Client: One arginine on a strand of my target, a bacterial plasmid stabilization protein, meets several side chains of my antibody Fv.

The target sequence is: MLVEYERSFLRDIKAIKDRNIKKDLENLILHVKKADSLHEIGQLKKISGYKDYYRIRIRNYRIGIKLKGETLIFIRVLPRKDIYRYFP

The starting Fv is: VH: EVQLQQSGPELVKPGASVKISCKASGYTFTDYSMNWVKQSPEKSLEWIGEMDVDDGDTTYNQNFKAKATLTVDQSSSTAYMQLKSLTSEDSAVYYCARIYIGEDSSIYRGMDVWGTGTTVTVSS VL: DIQMTQSPASLSASVGATVTITCRTSENVNNSIAWYQQRQGKSPQLLVYAADKLEDGVPSRFSGSGSGTQYSLKINSLQSEDVARYYCQHRYLNFITFGGGTQLEIK

The predicted pose of the binder on its target:
């Protein structure tokens, strides 16, 4: 799958101090890039009430993703308590 | 004290469904995810899925997506797993187990508390 | 897909011996490894988490080690009460996988 990153996502990454979360995120992005279809990304969950918006859980973090054509756009990565105030 | 109390044994026929409960007590329910694990008669362990009981976010093992459905009743601190279209291969002991996901959960803490286990027997 | 190999499948040792059980993963799991003991007829119990951290109440003769793709559980001064089945487990990309297990017996 093709991936793109919004500036907000890159900013969110910089705010994460935990190397273990950053490593898990890197591994997730590599997994997404290797996948041939959304079906192969078992971590991906559609957000109810929004077309083409998805989330992935990593521990207490949530990753907000948008599908545009065949490209997954990474928009936010925030703690569970914060993500729903800012995403979608 | 922390406890995960599971529902009792089930004897069911092929093709039926069963719903197993896991009642949590003694801790802040939403600080932990609830997980389900199958133990075969050969003693292998297979993870079925994990639910964040606060927002219902669930991850399934691909092998169980068509078999298992995880639900929760937050008000009673009770997690459920429904198994459908049962066959003899589903005969096993099923455990619930919690994993810490609250504040400062960057370190993987494992399944520190396991339920009492629920034996499911599918007989013809 | 993360492959996980636990070895040995069975192990027999004398009281007082030191034994080691090994888990290998096909990818770096970033120390997201746990070890469990299951005595016959009981639920599994956590021994070690985060590769090397001992769970409260677990005897200090148990220890975990490793990094990257190889991890070990060590039991020093083996006691008869340590007869059980042992499992390693990892979490990777929200997926949880158990090792095949190791049956420990006293000879």
């Amino acid at each position: 799958m093709l991936v793109e990153y919004e500036r907000s996502f890159l900013r969110d990454i910089k705010a994460i101090k935990d190397r273990n979360i950053k490593k898990d995120l890197e591994n997730l992005i590599l997994h997404v890039k290797k996948a041939d279809s959304l079906h192969e990304i078992g971590q991906l969950k559609k957000i109810s009430g929004y077309k083409d918006y998805y989330r992935i859980r990593i521990r207490n973090y949530r990753i907000g993703i948008k599908l545009k054509g065949e490209t997954l756009i990474f928009i936010r990565v925030l703690p569970r308590k914060d993500i729903y105030r800012y995403f979608p | 004290e922390v406890q995960l109390q599971q529902s009792g044994p089930e004897l069911v026929k092929p093709g039926a469904s069963v719903k197993i409960s896991c009642k949590a007590s003694g801790y802040t329910f939403t600080d932990y995810s609830m997980n389900w694990v199958k133990q075969s008669p050969e003693k292998s362990l297979e993870w079925i899925g994990e639910m964040d009981v606060d927002d219902g976010d669930t991850t399934y093992n691909q092998n169980f997506k068509a078999k298992a459905t995880l639900t929760v009743d937050q008000s009673s601190s009770t997690a459920y797993m429904q198994l459908k279209s049962l066959t003899s291969e589903d005969s096993a002991v099923y455990y619930c187990a919690r994993i810490y996901i609250g504040e400062d959960s960057s370190i993987y803490r494992g399944m520190d508390v396991w339920g009492t286990g629920t034996t499911v027997t599918v007989s013809s | 897909d993360i492959q996980m190999t636990q070895s040995p499948a069975s192990l027999s040792a004398s009281v007082g011996a030191t034994v080691t059980i090994t888990c290998r993963t096909s990818e770096n799991v970033n120390n997201s490894i746990a070890w469990y003991q299951q005595r016959q007829g009981k639920s599994p119990q956590l021994l070690v988490y985060a590769a090397d951290k001992l769970e409260d109440g677990v005897p200090s003769r148990f220890s975990g080690s490793g990094s990257g793709t190889q991890y070990s559980l060590k039991i020093n001064s083996l006691q008869s009460e340590d007869v059980a089945r042992y499992y390693c487990q990892h979490r990777y990309l929200n997926f949880i996988t158990f090792g095949g297990g190791t049956q420990l017996e006293i000879k």

Consultant: That is target R57, part of a basic patch with R55, R62 and R80. All structures and binding outcomes here are computed, not measured. HC and LC mark the binder's heavy and light chains, each numbered sequentially.

Client: The first trial swaps D to G at HC position 52, in CDR-H2, where aspartate forms salt bridges with target R62 and R80. Is that a predicted upgrade or downgrade?

Consultant: Neither; a sideways move, so the parent sequence stays. Glycine only grazes target R57. The salt bridges appear dispensable, perhaps because neighbouring acids still face the patch.

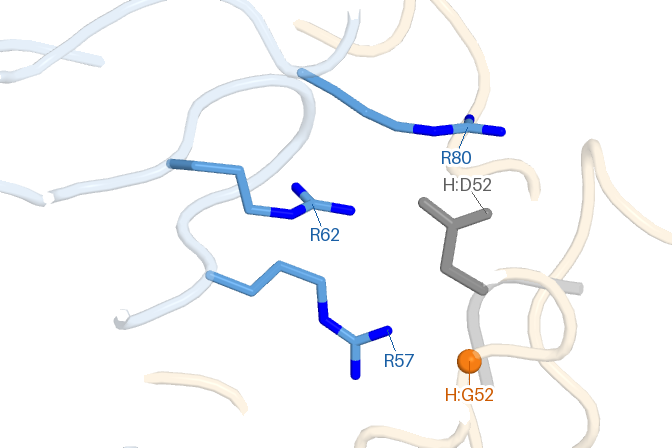
D to G at HC position 52, with the old side chain gray, the new orange, and target R57, R62 and R80 blue. Each close-up shows one of several predicted models, with close polar atoms joined by dashes; the description keeps to bonds found in a majority of the models.

Client: HC G102, in CDR-H3, just brushes target N60. How would you classify G to S there?

Consultant: Detrimental to predicted affinity. No reliable pose emerges; possibly the loop needs glycine's flexibility.

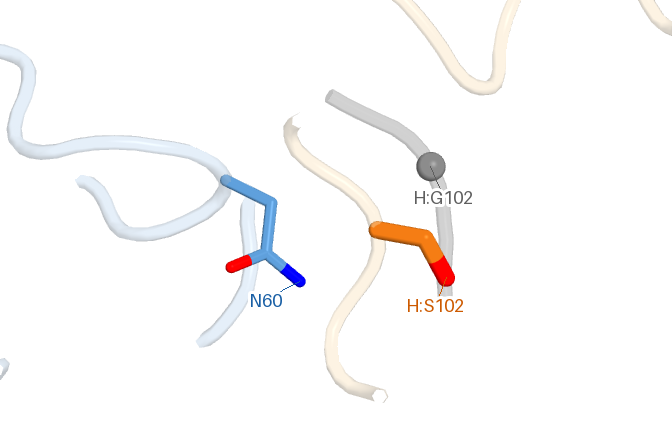
G to S at HC position 102, with target N60.

Client: LC N30, in CDR-L1, rests against target K23. Does N to F enhance affinity over the parent sequence?

Consultant: No, predicted affinity is diminished. The binder's placement is uncertain, so contacts cannot explain why.

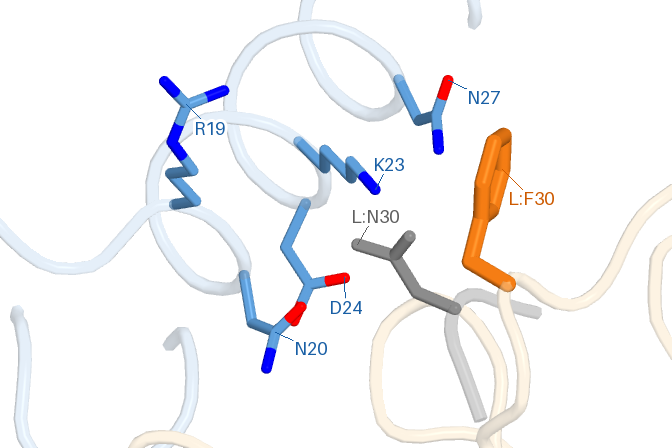
N to F at LC position 30, with target N20, K23 and D24.

Client: LC S32 has no steady target contact. Does S to R weaken binding?

Consultant: No, modelled binding looks unaffected, and serine stays. Arginine pairs with target D24 and hydrogen-bonds to the N20 backbone, but the cost of immobilizing a long side chain may cancel the benefit.

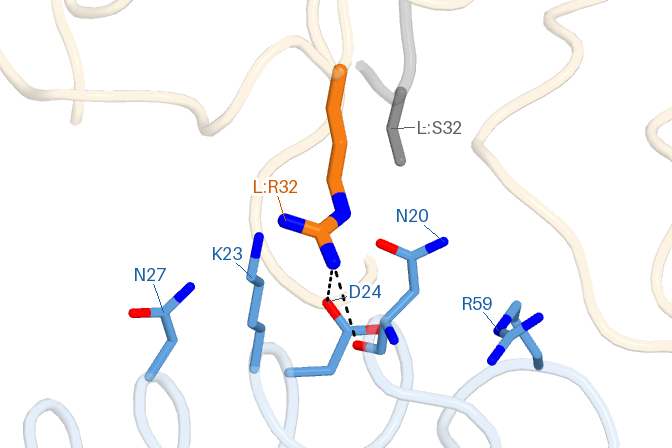
S to R at LC position 32, with target N20, D24 and R59.

Client: LC F95, in CDR-L3, lies against target G42 and Q43. Is F to L an upgrade or a downgrade?

Consultant: A predicted downgrade, without a dependable pose. A flat ring may cover that target loop better than branched leucine.

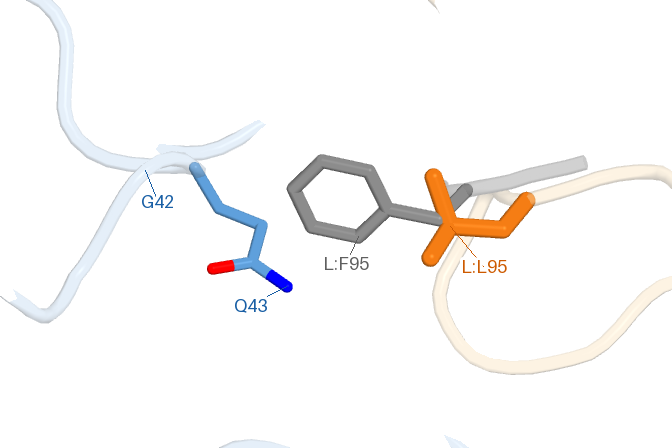
F to L at LC position 95, with target G42 and Q43.

Client: Classify Y to K at LC position 92, where tyrosine leans on target N27.

Consultant: Detrimental, as computed. The complex is too uncertain to read, but lysine gives up aromatic surface and adds positive charge, which this basic target may disfavor here.

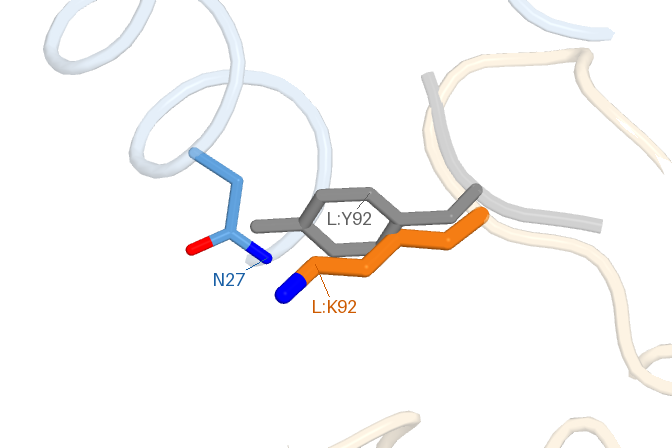
Y to K at LC position 92, with target N27.

Client: HC I101 makes glancing contact with target N60 and R80. Does I to M improve on the parent sequence?

Consultant: No, expected affinity drops, and no trustworthy pose results. Isoleucine's branching may help shape CDR-H3.

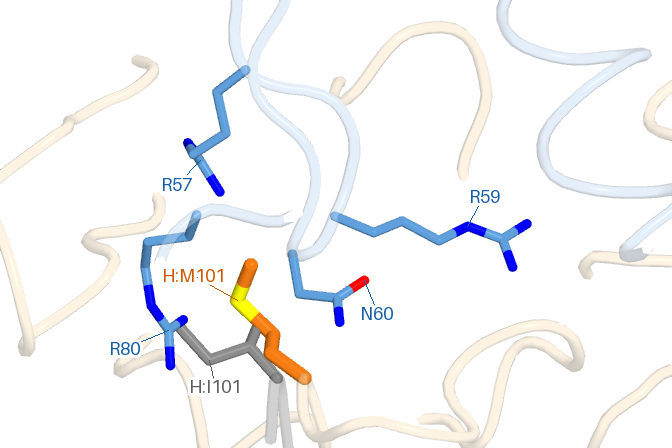
I to M at HC position 101, with target N60 and R80.

Client: LC L93 nestles against target N27, L28 and H31, and its backbone hydrogen-bonds to Q43. Does L to N weaken binding?

Consultant: Yes, in the prediction it does. The new contacts are unresolved, but a polar amide probably replaces leucine's hydrophobic packing on the helix poorly.

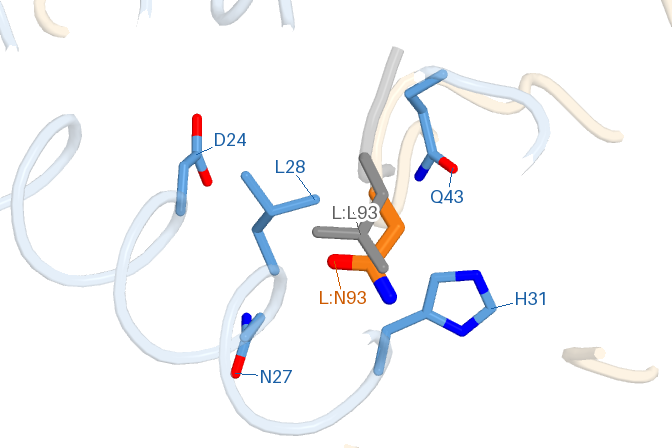
L to N at LC position 93, with target N27, L28, H31 and Q43.

Client: HC D54 sits against target R80. Is D to Y an upgrade or a downgrade?

Consultant: A large predicted upgrade, and this becomes the parent sequence. Tyrosine contacts both target R80 and K81, although HC E103 loses its salt bridge with K81. The aspartate has no salt bridge to give up, and a ring likely suits the long hydrocarbon stems of these basic residues.

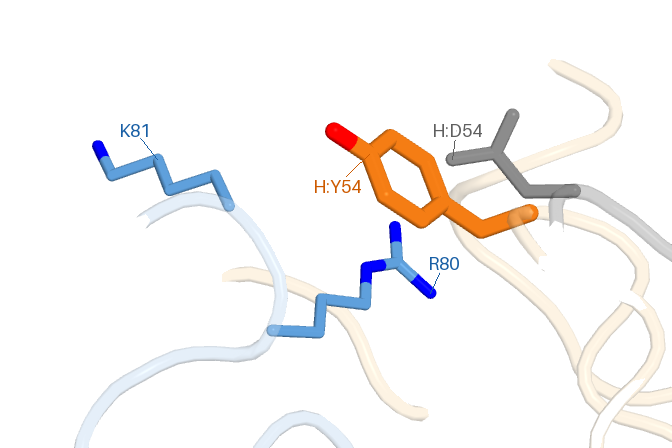
D to Y at HC position 54, with target R80 and K81.

Client: HC D52 still pairs with target R62 and R80. Is D to Y enhancing, neutral or detrimental?

Consultant: Detrimental to modelled affinity. Tyrosine lies against target R57 instead, and the salt bridge from HC D57 to target R62 disappears. Glycine loses those same bridges without a clear penalty, so bulk is the likelier problem.

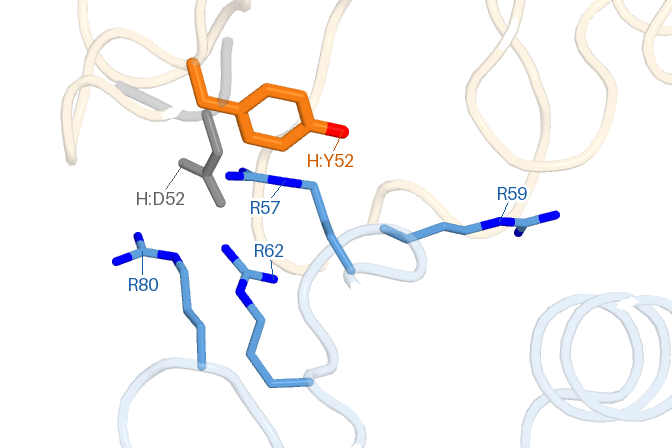
D to Y at HC position 52, with target R57, R62 and R80.

Client: HC E50 forms a salt bridge with target R57. Does E to D enhance affinity?

Consultant: Yes, predicted affinity is enhanced, and the swap is carried forward. The bridge persists, while HC D57 trades its own bridge with target R57 for contact with R55, and HC T58 gains a hydrogen bond to target K45. The shorter acid may let CDR-H2 settle more favorably.

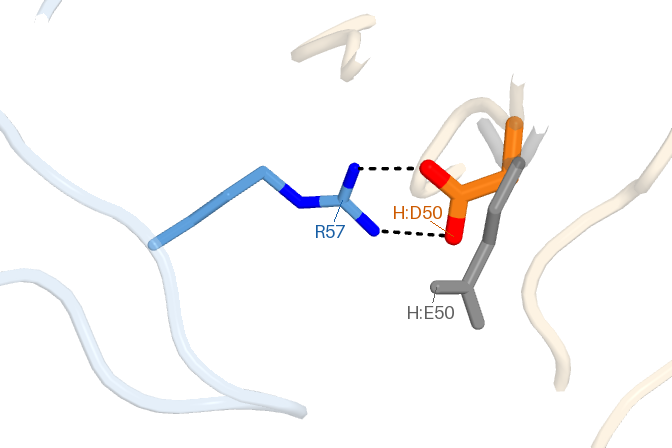
E to D at HC position 50, with target R57.

Client: HC S106 now touches target N20 and hydrogen-bonds to it through the serine backbone. Does S to D weaken binding?

Consultant: No, it strengthens predicted binding and joins the parent sequence. Aspartate hydrogen-bonds to the backbone of target R19, N20 and I21 and forms a salt bridge with R59. It probably caps the start of the helix, where exposed amide groups welcome negative charge, outweighing repulsion from nearby target D18.

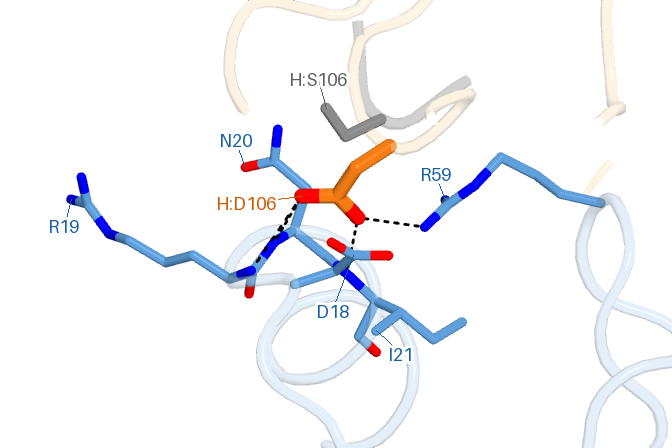
S to D at HC position 106, with target D18, R19, N20, I21 and R59.

Client: HC T30, in CDR-H1, hydrogen-bonds through its backbone to target R80. Is T to I an upgrade or a downgrade?

Consultant: Neither, by the prediction, so threonine stays. Isoleucine keeps that bond, presumably because it does not involve the side chain.

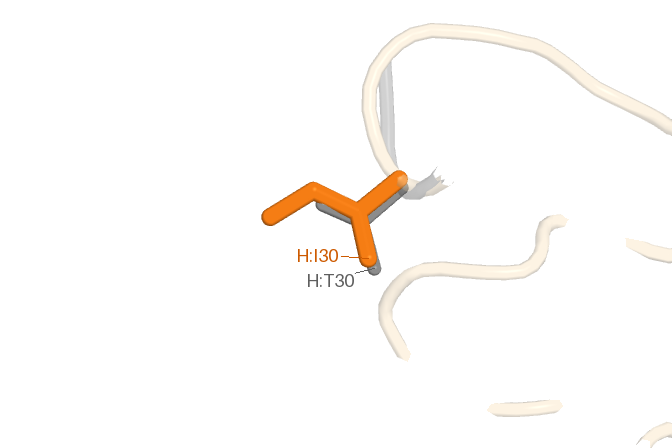
T to I at HC position 30, with no target residue near enough to show.

Client: Classify D to H at HC position 106, where aspartate engages the start of the target helix and R59.

Consultant: Detrimental to computed affinity. Histidine still touches target N20 but loses the hydrogen bonds and salt bridge. A bulkier, mostly neutral ring seems a poor cap.

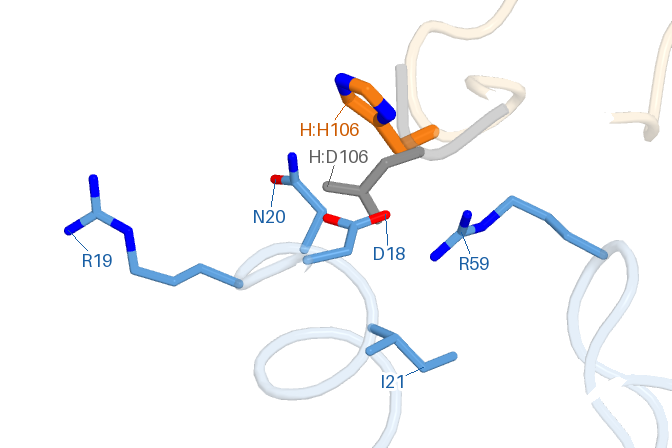
D to H at HC position 106, with target R19, N20, I21 and R59.

Client: With that same aspartate bonded to the helix and target R59, does D to E enhance affinity over the parent sequence?

Consultant: No, predicted affinity is diminished. Glutamate keeps its own backbone bond to target N20 and remains near D18, but loses the capping bonds and the R59 bridge. Charge alone appears insufficient; the extra methylene probably misplaces the carboxylate.

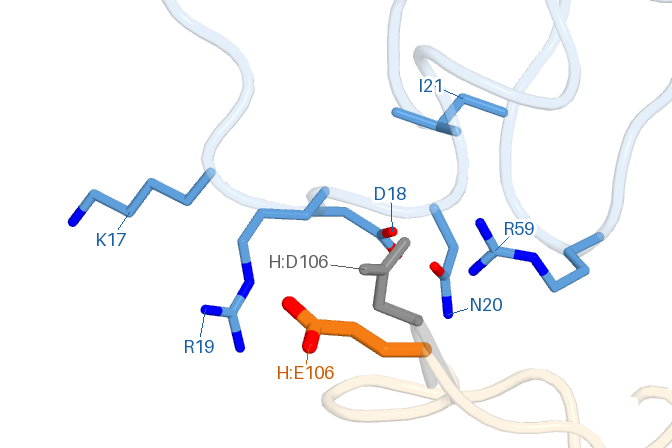
D to E at HC position 106, with target D18, R19, N20, I21 and R59.

Client: Which design comes out best overall?

Consultant: The one carrying E to D at HC position 50, D to Y at HC position 54 and S to D at HC position 106. Its predicted binding is far better than the starting design's, and its interface is modelled with confidence.

Its sequence is: VH: EVQLQQSGPELVKPGASVKISCKASGYTFTDYSMNWVKQSPEKSLEWIGDMDVYDGDTTYNQNFKAKATLTVDQSSSTAYMQLKSLTSEDSAVYYCARIYIGEDSDIYRGMDVWGTGTTVTVSS VL: DIQMTQSPASLSASVGATVTITCRTSENVNNSIAWYQQRQGKSPQLLVYAADKLEDGVPSRFSGSGSGTQYSLKINSLQSEDVARYYCQHRYLNFITFGGGTQLEIK

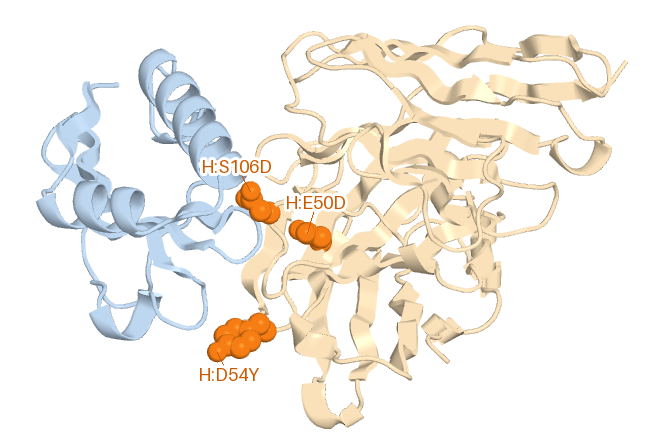
The final complex, with the target pale blue, the binder pale orange, and side chains that differ from the start as orange spheres.

Client: What does this target want from a binder?

Consultant: The predictions favor short, well-placed acids: HC D50 against target R57, and HC D106 at the helix start beside target R59. HC D55 and D57 also pair with the basic patch, though neither is swapped here. Against target R80 and K81, aromatic HC Y54 is strongly preferred to an acid. In CDR-L3, the predictions favor aromatic LC Y92 and hydrophobic LC L93 on the target helix, and aromatic LC F95 by target Q43.

They disfavor bulk at HC position 52, glutamate or histidine at HC position 106, and phenylalanine at LC position 30. They also favor keeping HC I101 and G102, which seem to matter more than their light starting contacts suggest.